# Fitting a minibinder to a DUF3284 protein

How does one small protein cover both a greasy surface and a charged one? Our target, a DUF3284 domain-containing protein from Lactobacillaceae, presents a leucine-rich helix beside polar strands and arginine-bearing loops. A binder must shield the first from water while replacing the water it strips from the second.

The target sequence: MEIKQTLKMPPAALYKQIIHSVLVDINQQTGQALRPDQLNGFSYRKRFNAQQEGQITITQNLINQSYHYETKTNRNHYEIGYDITPADDGQQSLLTYNEKVIANRDSQQLNNWLSVTLLGWGRKHNFKKMLRAMEDHYQSEQV

The starting binder, 79 residues long: MEIGGMTLEEFLRFMRNGSLEEIYRYLKENKEVFKKHIKLAIEEYIEENGLEEKYEDRIDELVEESYEDFEEYFAMNLN

Here is the predicted structure of the unmutated complex.
Amino acid sequence: MEIKQTLKMPPAALYKQIIHSVLVDINQQTGQALRPDQLNGFSYRKRFNAQQEGQITITQNLINQSYHYETKTNRNHYEIGYDITPADDGQQSLLTYNEKVIANRDSQQLNNWLSVTLLGWGRKHNFKKMLRAMEDHYQSEQV
Amino acid sequence: MEIGGMTLEEFLRFMRNGSLEEIYRYLKENKEVFKKHIKLAIEEYIEENGLEEKYEDRIDELVEESYEDFEEYFAMNLN
Repeated sequence: MEIKQTLKMPPAALYKQIIHSVLVDINQQTGQALRPDQLNGFSYRKRFNAQQEGQITITQNLINQSYHYETKTNRNHYEIGYDITPADDGQQSLLTYNEKVIANRDSQQLNNWLSVTLLGWGRKHNFKKMLRAMEDHYQSEQV
Repeated sequence: MEIGGMTLEEFLRFMRNGSLEEIYRYLKENKEVFKKHIKLAIEEYIEENGLEEKYEDRIDELVEESYEDFEEYFAMNLN
């Protein structure tokens, strides 16, 4: 799945909000208070609920440009990427979000179709609402 | 035909237009109904694409795998 969204905030502001969320999550899951420069290659266990957990590994962290990670569970291997491109002479950002599922089950073609068919717009819509909330938060701080 | 108060077309529209939170709540509260709709959607896909030889003996397995994959995906993306 790929989502592209232009946000009315510069790349540095968008990147900082993404990284802040990551640092908060790591602190909640591990008790560690990392700096942004400690993220590349960092790996931690995350519990999603009482029965489901995964191993998260940060695979790319380029200041103001990108944040990529993978999540490995008992069932699936997910790769997620946030890529930030300047827009409107650096006053805005184009966020490119990529999400891939790497599963070796025979049903993968069918599951890909089901994901697109059943979750297509709703999945994109929910993610875009989250991005609009980030944008709105940024803009409220500029007043 | 309605299953749990929805036709397959109404279910697909709900899945496409619903928020992840709404869909996940429905999936948890209506597991067997959700699986029946998944089964109908899988059967329609298989028929439309001529995939009976590959999948027809595995439909119930595919339904269970799909449900578990959705549940994992929602757990990861709503917390």

All structures and binding effects here are computed, not measured. A script chooses the edits, and each design is compared with its parent, the best design so far.

## Design 1: positions 72 and 79

The edits are E to R at position 72 and N to D at position 79. The binder's E72 hydrogen-bonds to the target's T73, N76 and Y78 and rests against R75, while N79 grazes the target's K46 and F48.

Our model estimates that the pair greatly diminishes binding, so the start remains the parent. No reliable bound structure emerges. An arginine beside the target's R75 could be repelled, though the other edit may contribute.

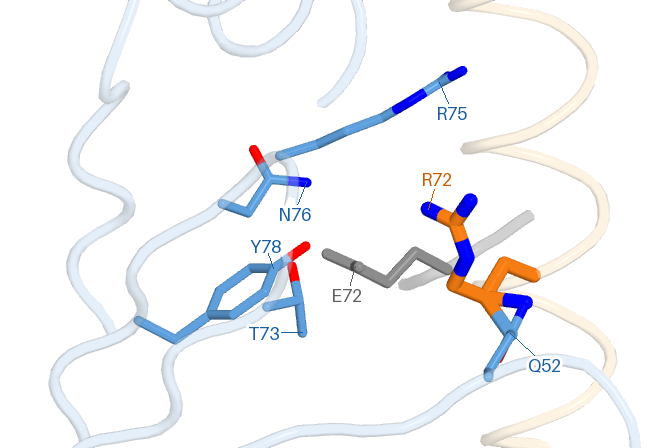
E to R at position 72 near the target's T73, R75, N76 and Y78, with the old side chain gray, the new one orange and target residues blue. Each close-up shows one of several predicted models, with close polar atoms joined by dashes; the text goes by what most predictions agree on, which may be fewer bonds.

## Design 2: positions 18 and 65

Here we have G to S at position 18 and E to D at position 65. G18 brushes the target's G122. E65 forms a salt bridge with the target's R105 and hydrogen-bonds to S107 and, through its backbone, R75.

Upon these edits, the complex is predicted to form more readily, and this becomes the parent. D65 keeps those partners, adding a salt bridge to R75 and a hydrogen bond to N111. S18 stays marginal. The shorter acid may fit better between the arginines, although it is not tested alone.

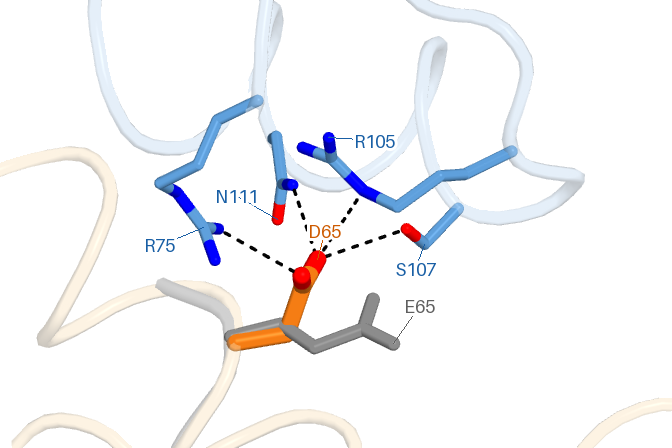
E to D at position 65, with the target's R75, R105, S107 and N111.

## Design 3: positions 16, 19 and 66

This design takes R to K at position 16, S to D at position 19 and S to A at position 66. R16 and S19 skim the target's helix around W121, and S66 hydrogen-bonds to the target's N111.

The trio likely leaves complex formation unaffected, and the parent stays. The new residues touch only lightly, and A66 gives up the hydrogen bond, which therefore seems dispensable.

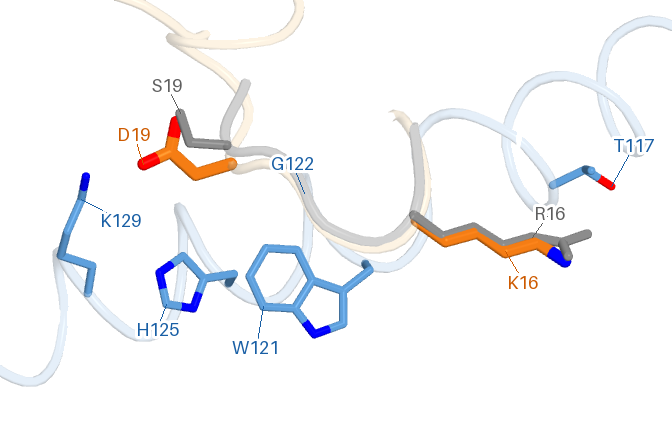
S to D at position 19 and R to K at position 16, near the target's T117, W121, H125 and K129.

## Design 4: positions 23, 58 and 76

Next come I to K at position 23, R to M at position 58 and M to E at position 76. On the target, I23 meets L119, R58 pairs with D106, and M76 lies against F48, T71 and Y78.

If these edits are made, the binder is expected to bind far worse, so we keep the parent. The model cannot place it with confidence. Burying new charges against nonpolar surfaces is a plausible cause, though a salt bridge also disappears.

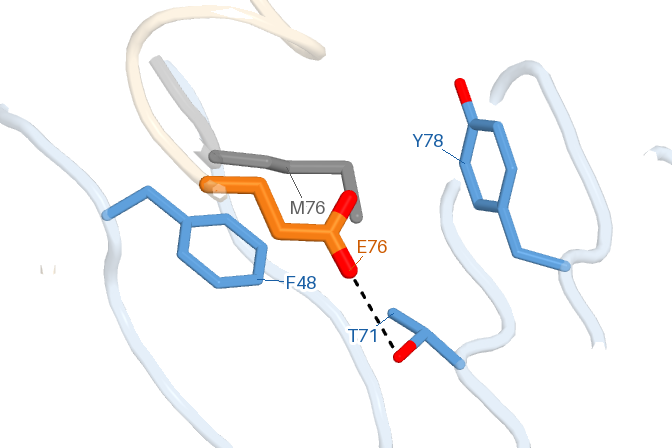
M to E at position 76, with the target's F48, T71 and Y78.

## Design 5: positions 70 and 76

The edits are F to L at position 70 and M to I at position 76. F70 covers the target's L118 and L119, and M76 sits against its F48, T71 and Y78.

The predicted effect on binding is neutral, and neither edit is kept here. L70 retains L119, I76 retains F48 and Y78, and the binder's Y73 gains a hydrogen bond to the target's E99. Both sites apparently tolerate a different hydrophobic shape.

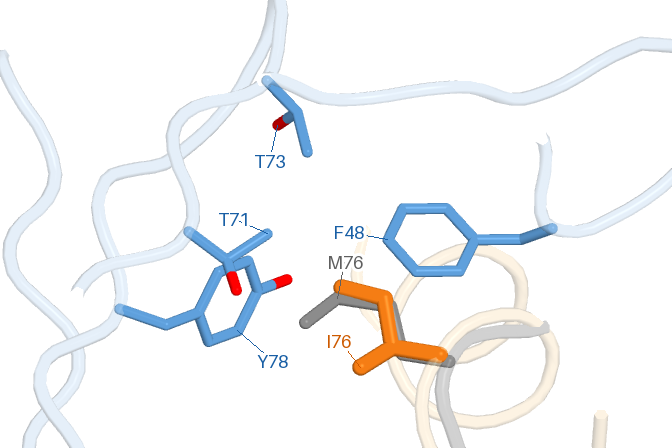
M to I at position 76, with the target's F48, T71, T73 and Y78.

## Design 6: positions 66, 74 and 76

This one combines S to A at position 66, F to L at position 74 and M to I at position 76. S66 bonds to the target's N111, F74 presses on L119, and M76 contacts the F48 and Y78 patch.

The edits are predicted to leave the binder holding the target more tightly, giving a new parent. A66 and L74 make only faint contact, and I76 keeps both aromatic partners. The binder's Y24 and Y73 gain hydrogen bonds to the target's N49 and E99, while D65 loses those to S107 and N111. The binder may settle differently, but no single edit earns the credit.

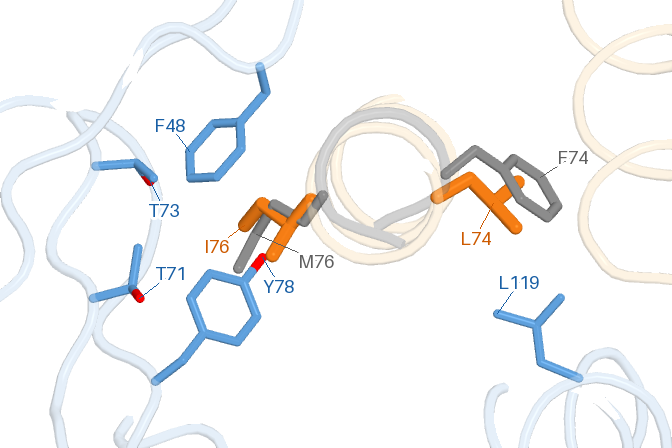
M to I at position 76 and F to L at position 74, with the target's F48, Y78 and L119.

## Design 7: positions 19, 70 and 77

Now we try S to D at position 19, F to L at position 70 and N to S at position 77. F70 spans the target's L114, L118 and L119. S19 grazes the target's W121, and N77 its E99 and N126.

Our model estimates that these edits boost binding, and all are carried forward. D19 stays peripheral, L70 keeps only L119, and S77 has no lasting contact. The binder's D65 regains the target's S107 and N111, and D69 also bonds to N111. That fuller polar network may explain the gain.

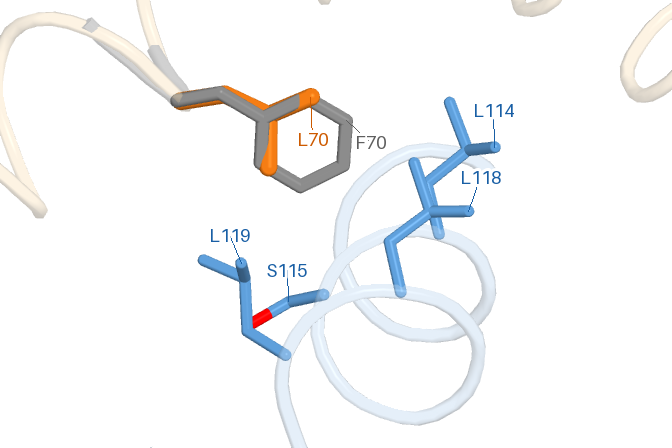
F to L at position 70, with the target's L114, S115, L118 and L119.

## Design 8: positions 16, 17 and 71

The edits are R to K at position 16, N to E at position 17 and E to F at position 71. All start with glancing contacts: R16 at the target's T117 and W121, N17 at W121, and E71 at Q52.

With these edits, the modelled complex forms less readily, so the parent stands. K16 and E17 remain marginal, F71 lies against Q52, and the binder's A41 leaves the target's W113. A greasy ring may suit this polar edge poorly, but the contacts give no clear answer.

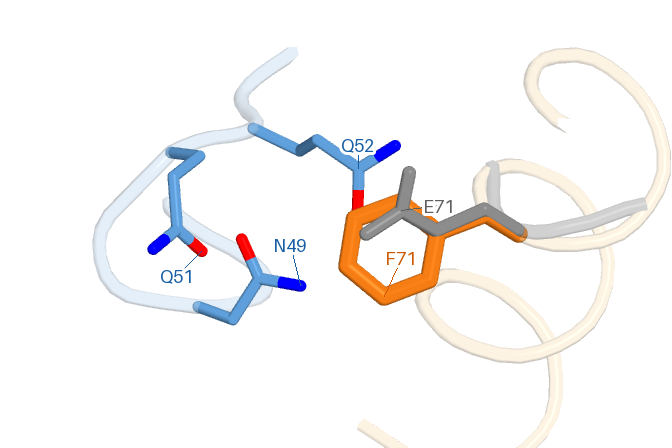
E to F at position 71, with the target's N49, Q51 and Q52.

## Design 9: positions 62 and 73

Here the edits are L to D at position 62 and Y to F at position 73. L62 touches the target's L110. Y73 hydrogen-bonds to the target's E99 and nestles against L119 and R123.

The pair likely disfavors complex formation and is dropped. F73 keeps the packing without the hydrogen bond, while D62 sets a charge against L110. The binder's Y55 also loses its bond to the backbone of the target's D106. Either edit could be responsible.

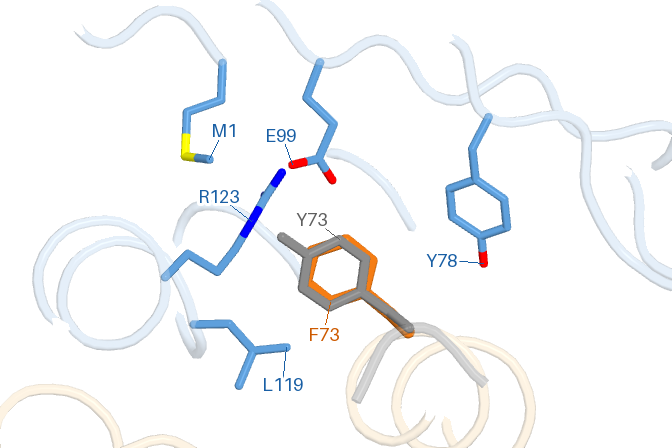
Y to F at position 73, with the target's E99, L119 and R123.

## Design 10: positions 54, 62 and 73

This design has K to R at position 54, L to G at position 62 and Y to L at position 73. On the target, K54 brushes D106, L62 meets L110, and Y73 engages E99, L119 and R123.

With these edits made, the binder is expected to bind about equally well, and the parent stays. R54 remains marginal, G62 loses contact, and L73 keeps only R123. New contacts may compensate, including salt bridging between the binder's E68 and the target's R75. Neither L62 nor the bond to E99 appears essential.

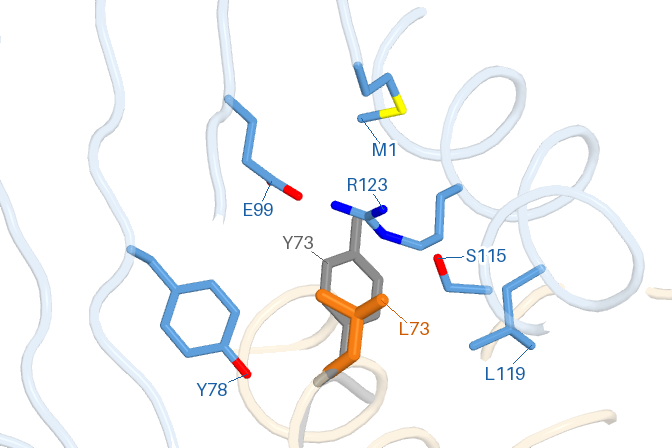
Y to L at position 73, with the target's E99, S115, L119 and R123.

## Design 11: positions 20, 30 and 48

The edits are L to E at position 20, N to H at position 30 and E to Q at position 48. Only L20 has steady contacts, lying along the target's G122, R123 and N126.

The computed effect on binding is negative, so nothing is kept. E20 holds only R123, and the other two still make no steady contact. A carboxylate probably covers this stretch of helix less well than leucine, even with an arginine nearby.

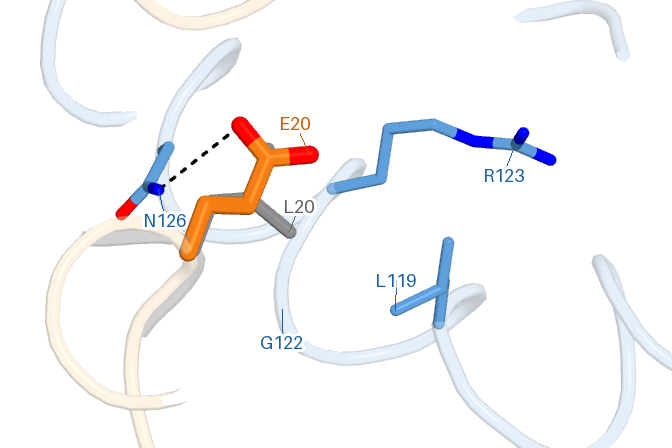
L to E at position 20, with the target's G122, R123 and N126.

## Design 12: positions 4, 5 and 20

Next are G to E at position 4, G to N at position 5 and L to E at position 20. The glycines sit in a loop clear of the target, while L20 covers the target's G122, R123 and N126.

These edits probably leave the binder gripping much less tightly, and the parent remains. E20 only skims R123 and N126, and the loop still makes no steady contact. Replacing flexible glycines might add strain, but the contacts do not explain the size of the drop.

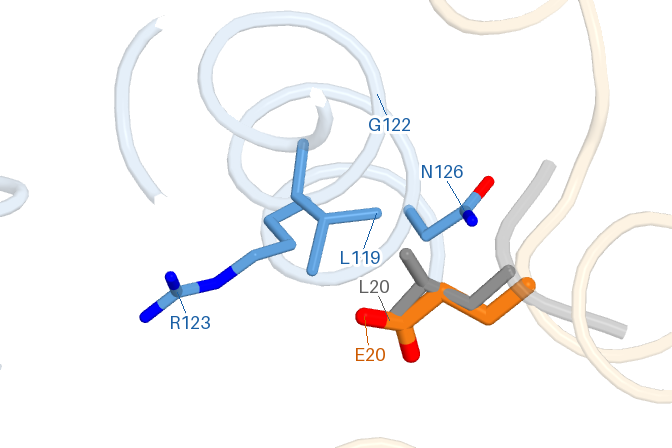
L to E at position 20, near the target's L119, G122, R123 and N126.

## Design 13: positions 16, 26 and 68

We now have R to K at position 16, Y to F at position 26 and E to L at position 68. R16 grazes the target's T117 and W121, Y26 has no steady partner, and E68 leans on the target's R75.

Our model estimates essentially no change in binding, so the parent stays. Each new residue mirrors the old contacts, though the binder's D65 loses its bonds to the target's S107 and N111. Position 68 seems able to meet R75 without a charge.

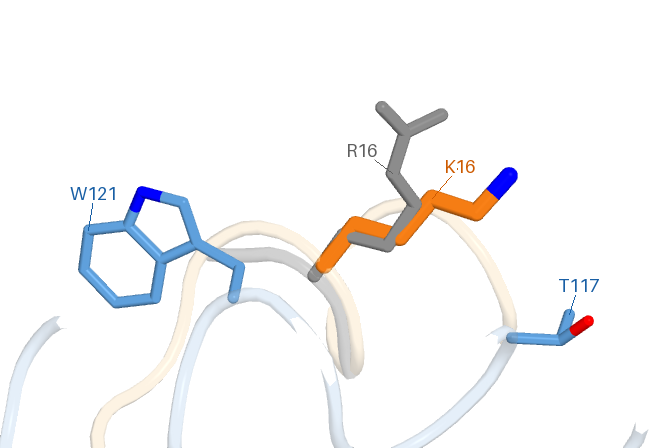
R to K at position 16, with the target's T117 and W121.

## Design 14: positions 20, 57 and 72

The edits are L to M at position 20, D to A at position 57 and E to D at position 72. L20 covers the target's helix near R123, and D57 has no steady contact. E72 hydrogen-bonds to the target's T73, N76 and Y78.

Upon these edits, the complex is predicted to form far less readily, and they are discarded. M20 keeps leucine's partners and A57 stays clear, but D72 misses N76. The binder's D65 also loses the target's R105, S107 and N111. The shorter acid may shift the helix that carries both aspartates.

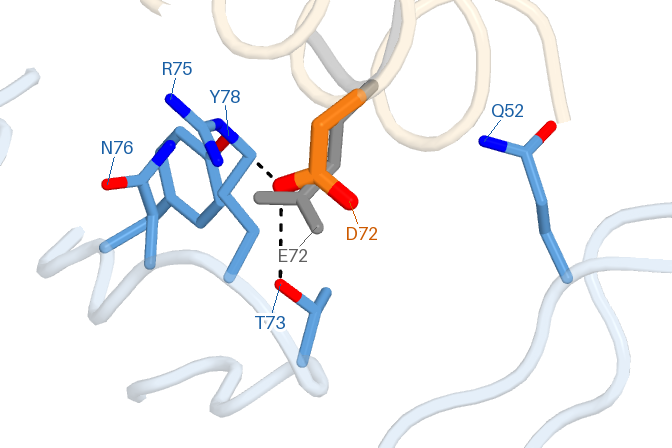
E to D at position 72, with the target's T73, R75, N76 and Y78.

## Design 15: positions 20, 36 and 71

This design joins L to E at position 20, K to R at position 36 and E to F at position 71. L20 lies on the target's G122, R123 and N126, K36 has no steady partner, and E71 brushes the target's Q52.

The combination likely disfavors complex formation, so the parent holds. E20 again keeps only R123, F71 meets Q52, and R36 stays clear. Both E20 and F71 appear in earlier designs with weaker predictions, so either could be the cause.

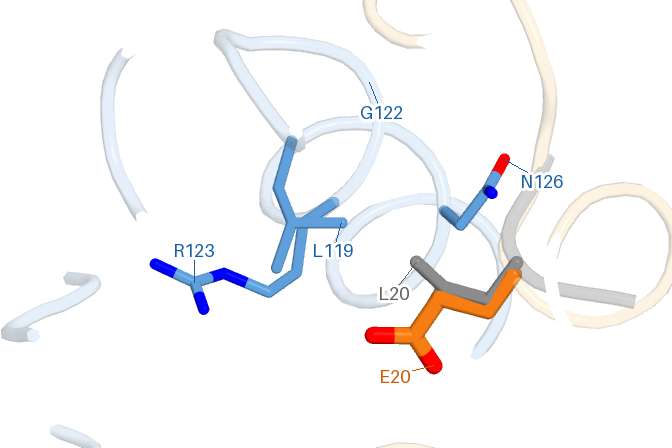
L to E at position 20, beside the target's G122, R123 and N126.

## Design 16: positions 65, 68 and 73

The edits are D to V at position 65, E to I at position 68 and Y to F at position 73. D65 links the target's R75, R105, S107 and N111. E68 rests on the target's R75, and Y73 bonds to its E99.

If these edits are made, the binder is expected to bind worse, and we keep the parent. V65 forms none of aspartate's polar bonds, I68 still meets R75, and F73 packs without bonding to E99. Since positions 68 and 73 have tolerated leucine, losing the acid at 65 is the leading suspect.

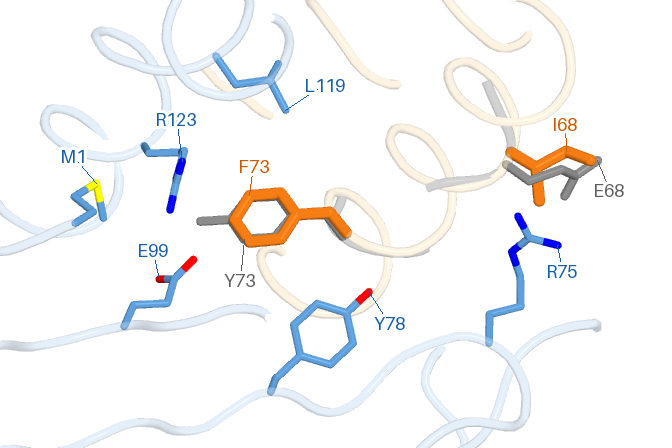
Y to F at position 73 and E to I at position 68, with the target's R75, Y78, E99 and R123.

## Design 17: positions 19, 62 and 72

Here we make D to Y at position 19, L to N at position 62 and E to D at position 72. On the target, D19 grazes W121, L62 touches L110, and E72 bonds to T73, N76 and Y78.

The predicted effect on binding is strongly negative, leaving the parent in place. Y19 gains packing against the target's W121 and H125, N62 stays on L110, and D72 again misses N76. The shortened acid is shared with design 14, which suggests that reach matters here.

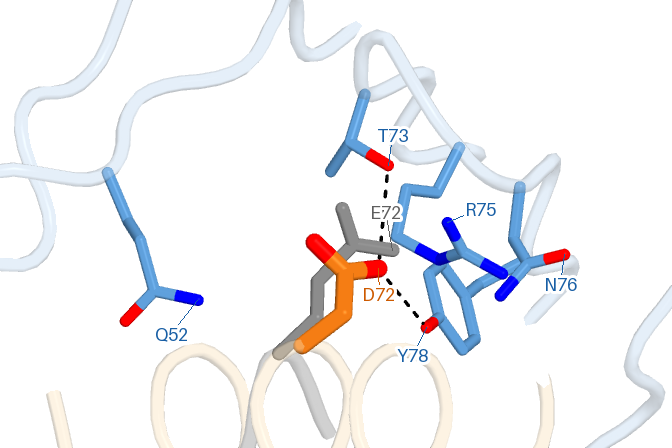
E to D at position 72, among the target's Q52, T73, R75, N76 and Y78.

## Design 18: positions 62, 71 and 72

The edits are L to F at position 62, E to D at position 71 and E to L at position 72. L62 meets the target's L110, E71 skims its Q52, and E72 bonds to its T73, N76 and Y78.

These edits probably leave the binder holding on about as tightly, so the parent is retained. F62 adds the target's S107, and D71 stays marginal. L72 makes no hydrogen bonds but nestles among Q52, T73, R75, N76 and Y78. Filling this site may matter more than carrying a charge, unless F62 masks a loss.

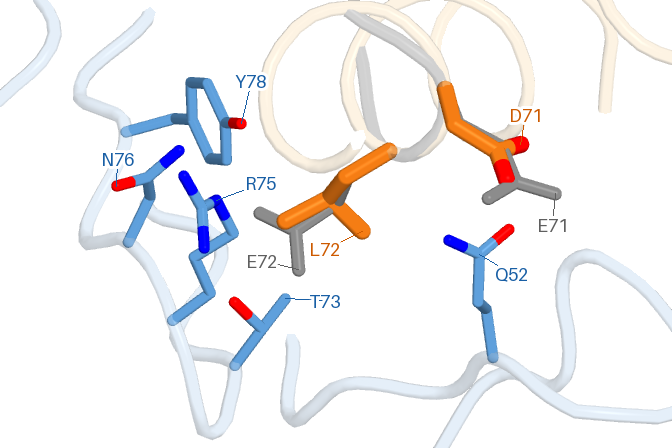
E to L at position 72 and E to D at position 71, with the target's Q52, T73, R75, N76 and Y78.

## What this target wants

The best design overall is design 7, which includes the edits from designs 2 and 6. It is predicted to bind far better than the start, with a confidently modelled interface.

Its sequence: MEIGGMTLEEFLRFMRNSDLEEIYRYLKENKEVFKKHIKLAIEEYIEENGLEEKYEDRIDELVEDAYEDLEEYLAISLN

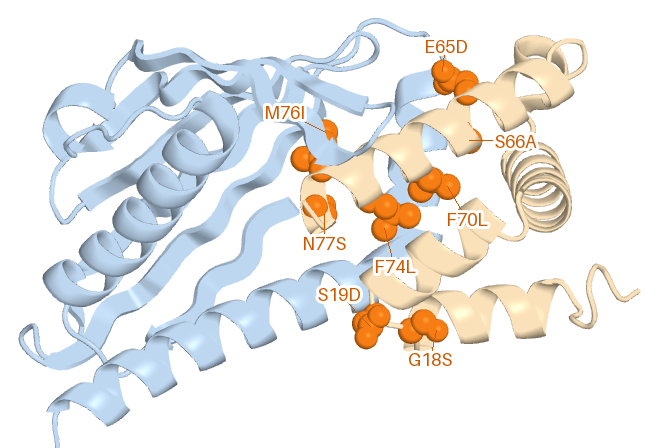
The final complex, with the target pale blue, the binder pale orange and side chains that differ from the start as orange spheres.

The predictions favor nonpolar cover along the target's helix, supplied by the binder's M15, L20, I23, I42, Y45, L70 and L74. The binder's I76 does the same for the target's F48 and Y78. Large aromatics seem unnecessary at positions 70 and 74.

Facing the target's R75 and R105, the predictions favor acids. The binder's D65 and D69 bridge both arginines, though D69 is never varied. Position 72 does best with glutamate or leucine, suggesting a need for bulk without positive charge. Positions 16, 68 and 73 allow some substitution.

Most edits come in groups, so the warnings are inferences. The predictions argue against aspartate or arginine at 72, glutamate at 20, valine at 65, phenylalanine at 71, and charges at 23 and 76. Designs with phenylalanine at 73 or a polar side chain at 62 also fare poorly. Overall, they favor keeping the greasy contacts greasy and fitting the acids closely to the target's arginines.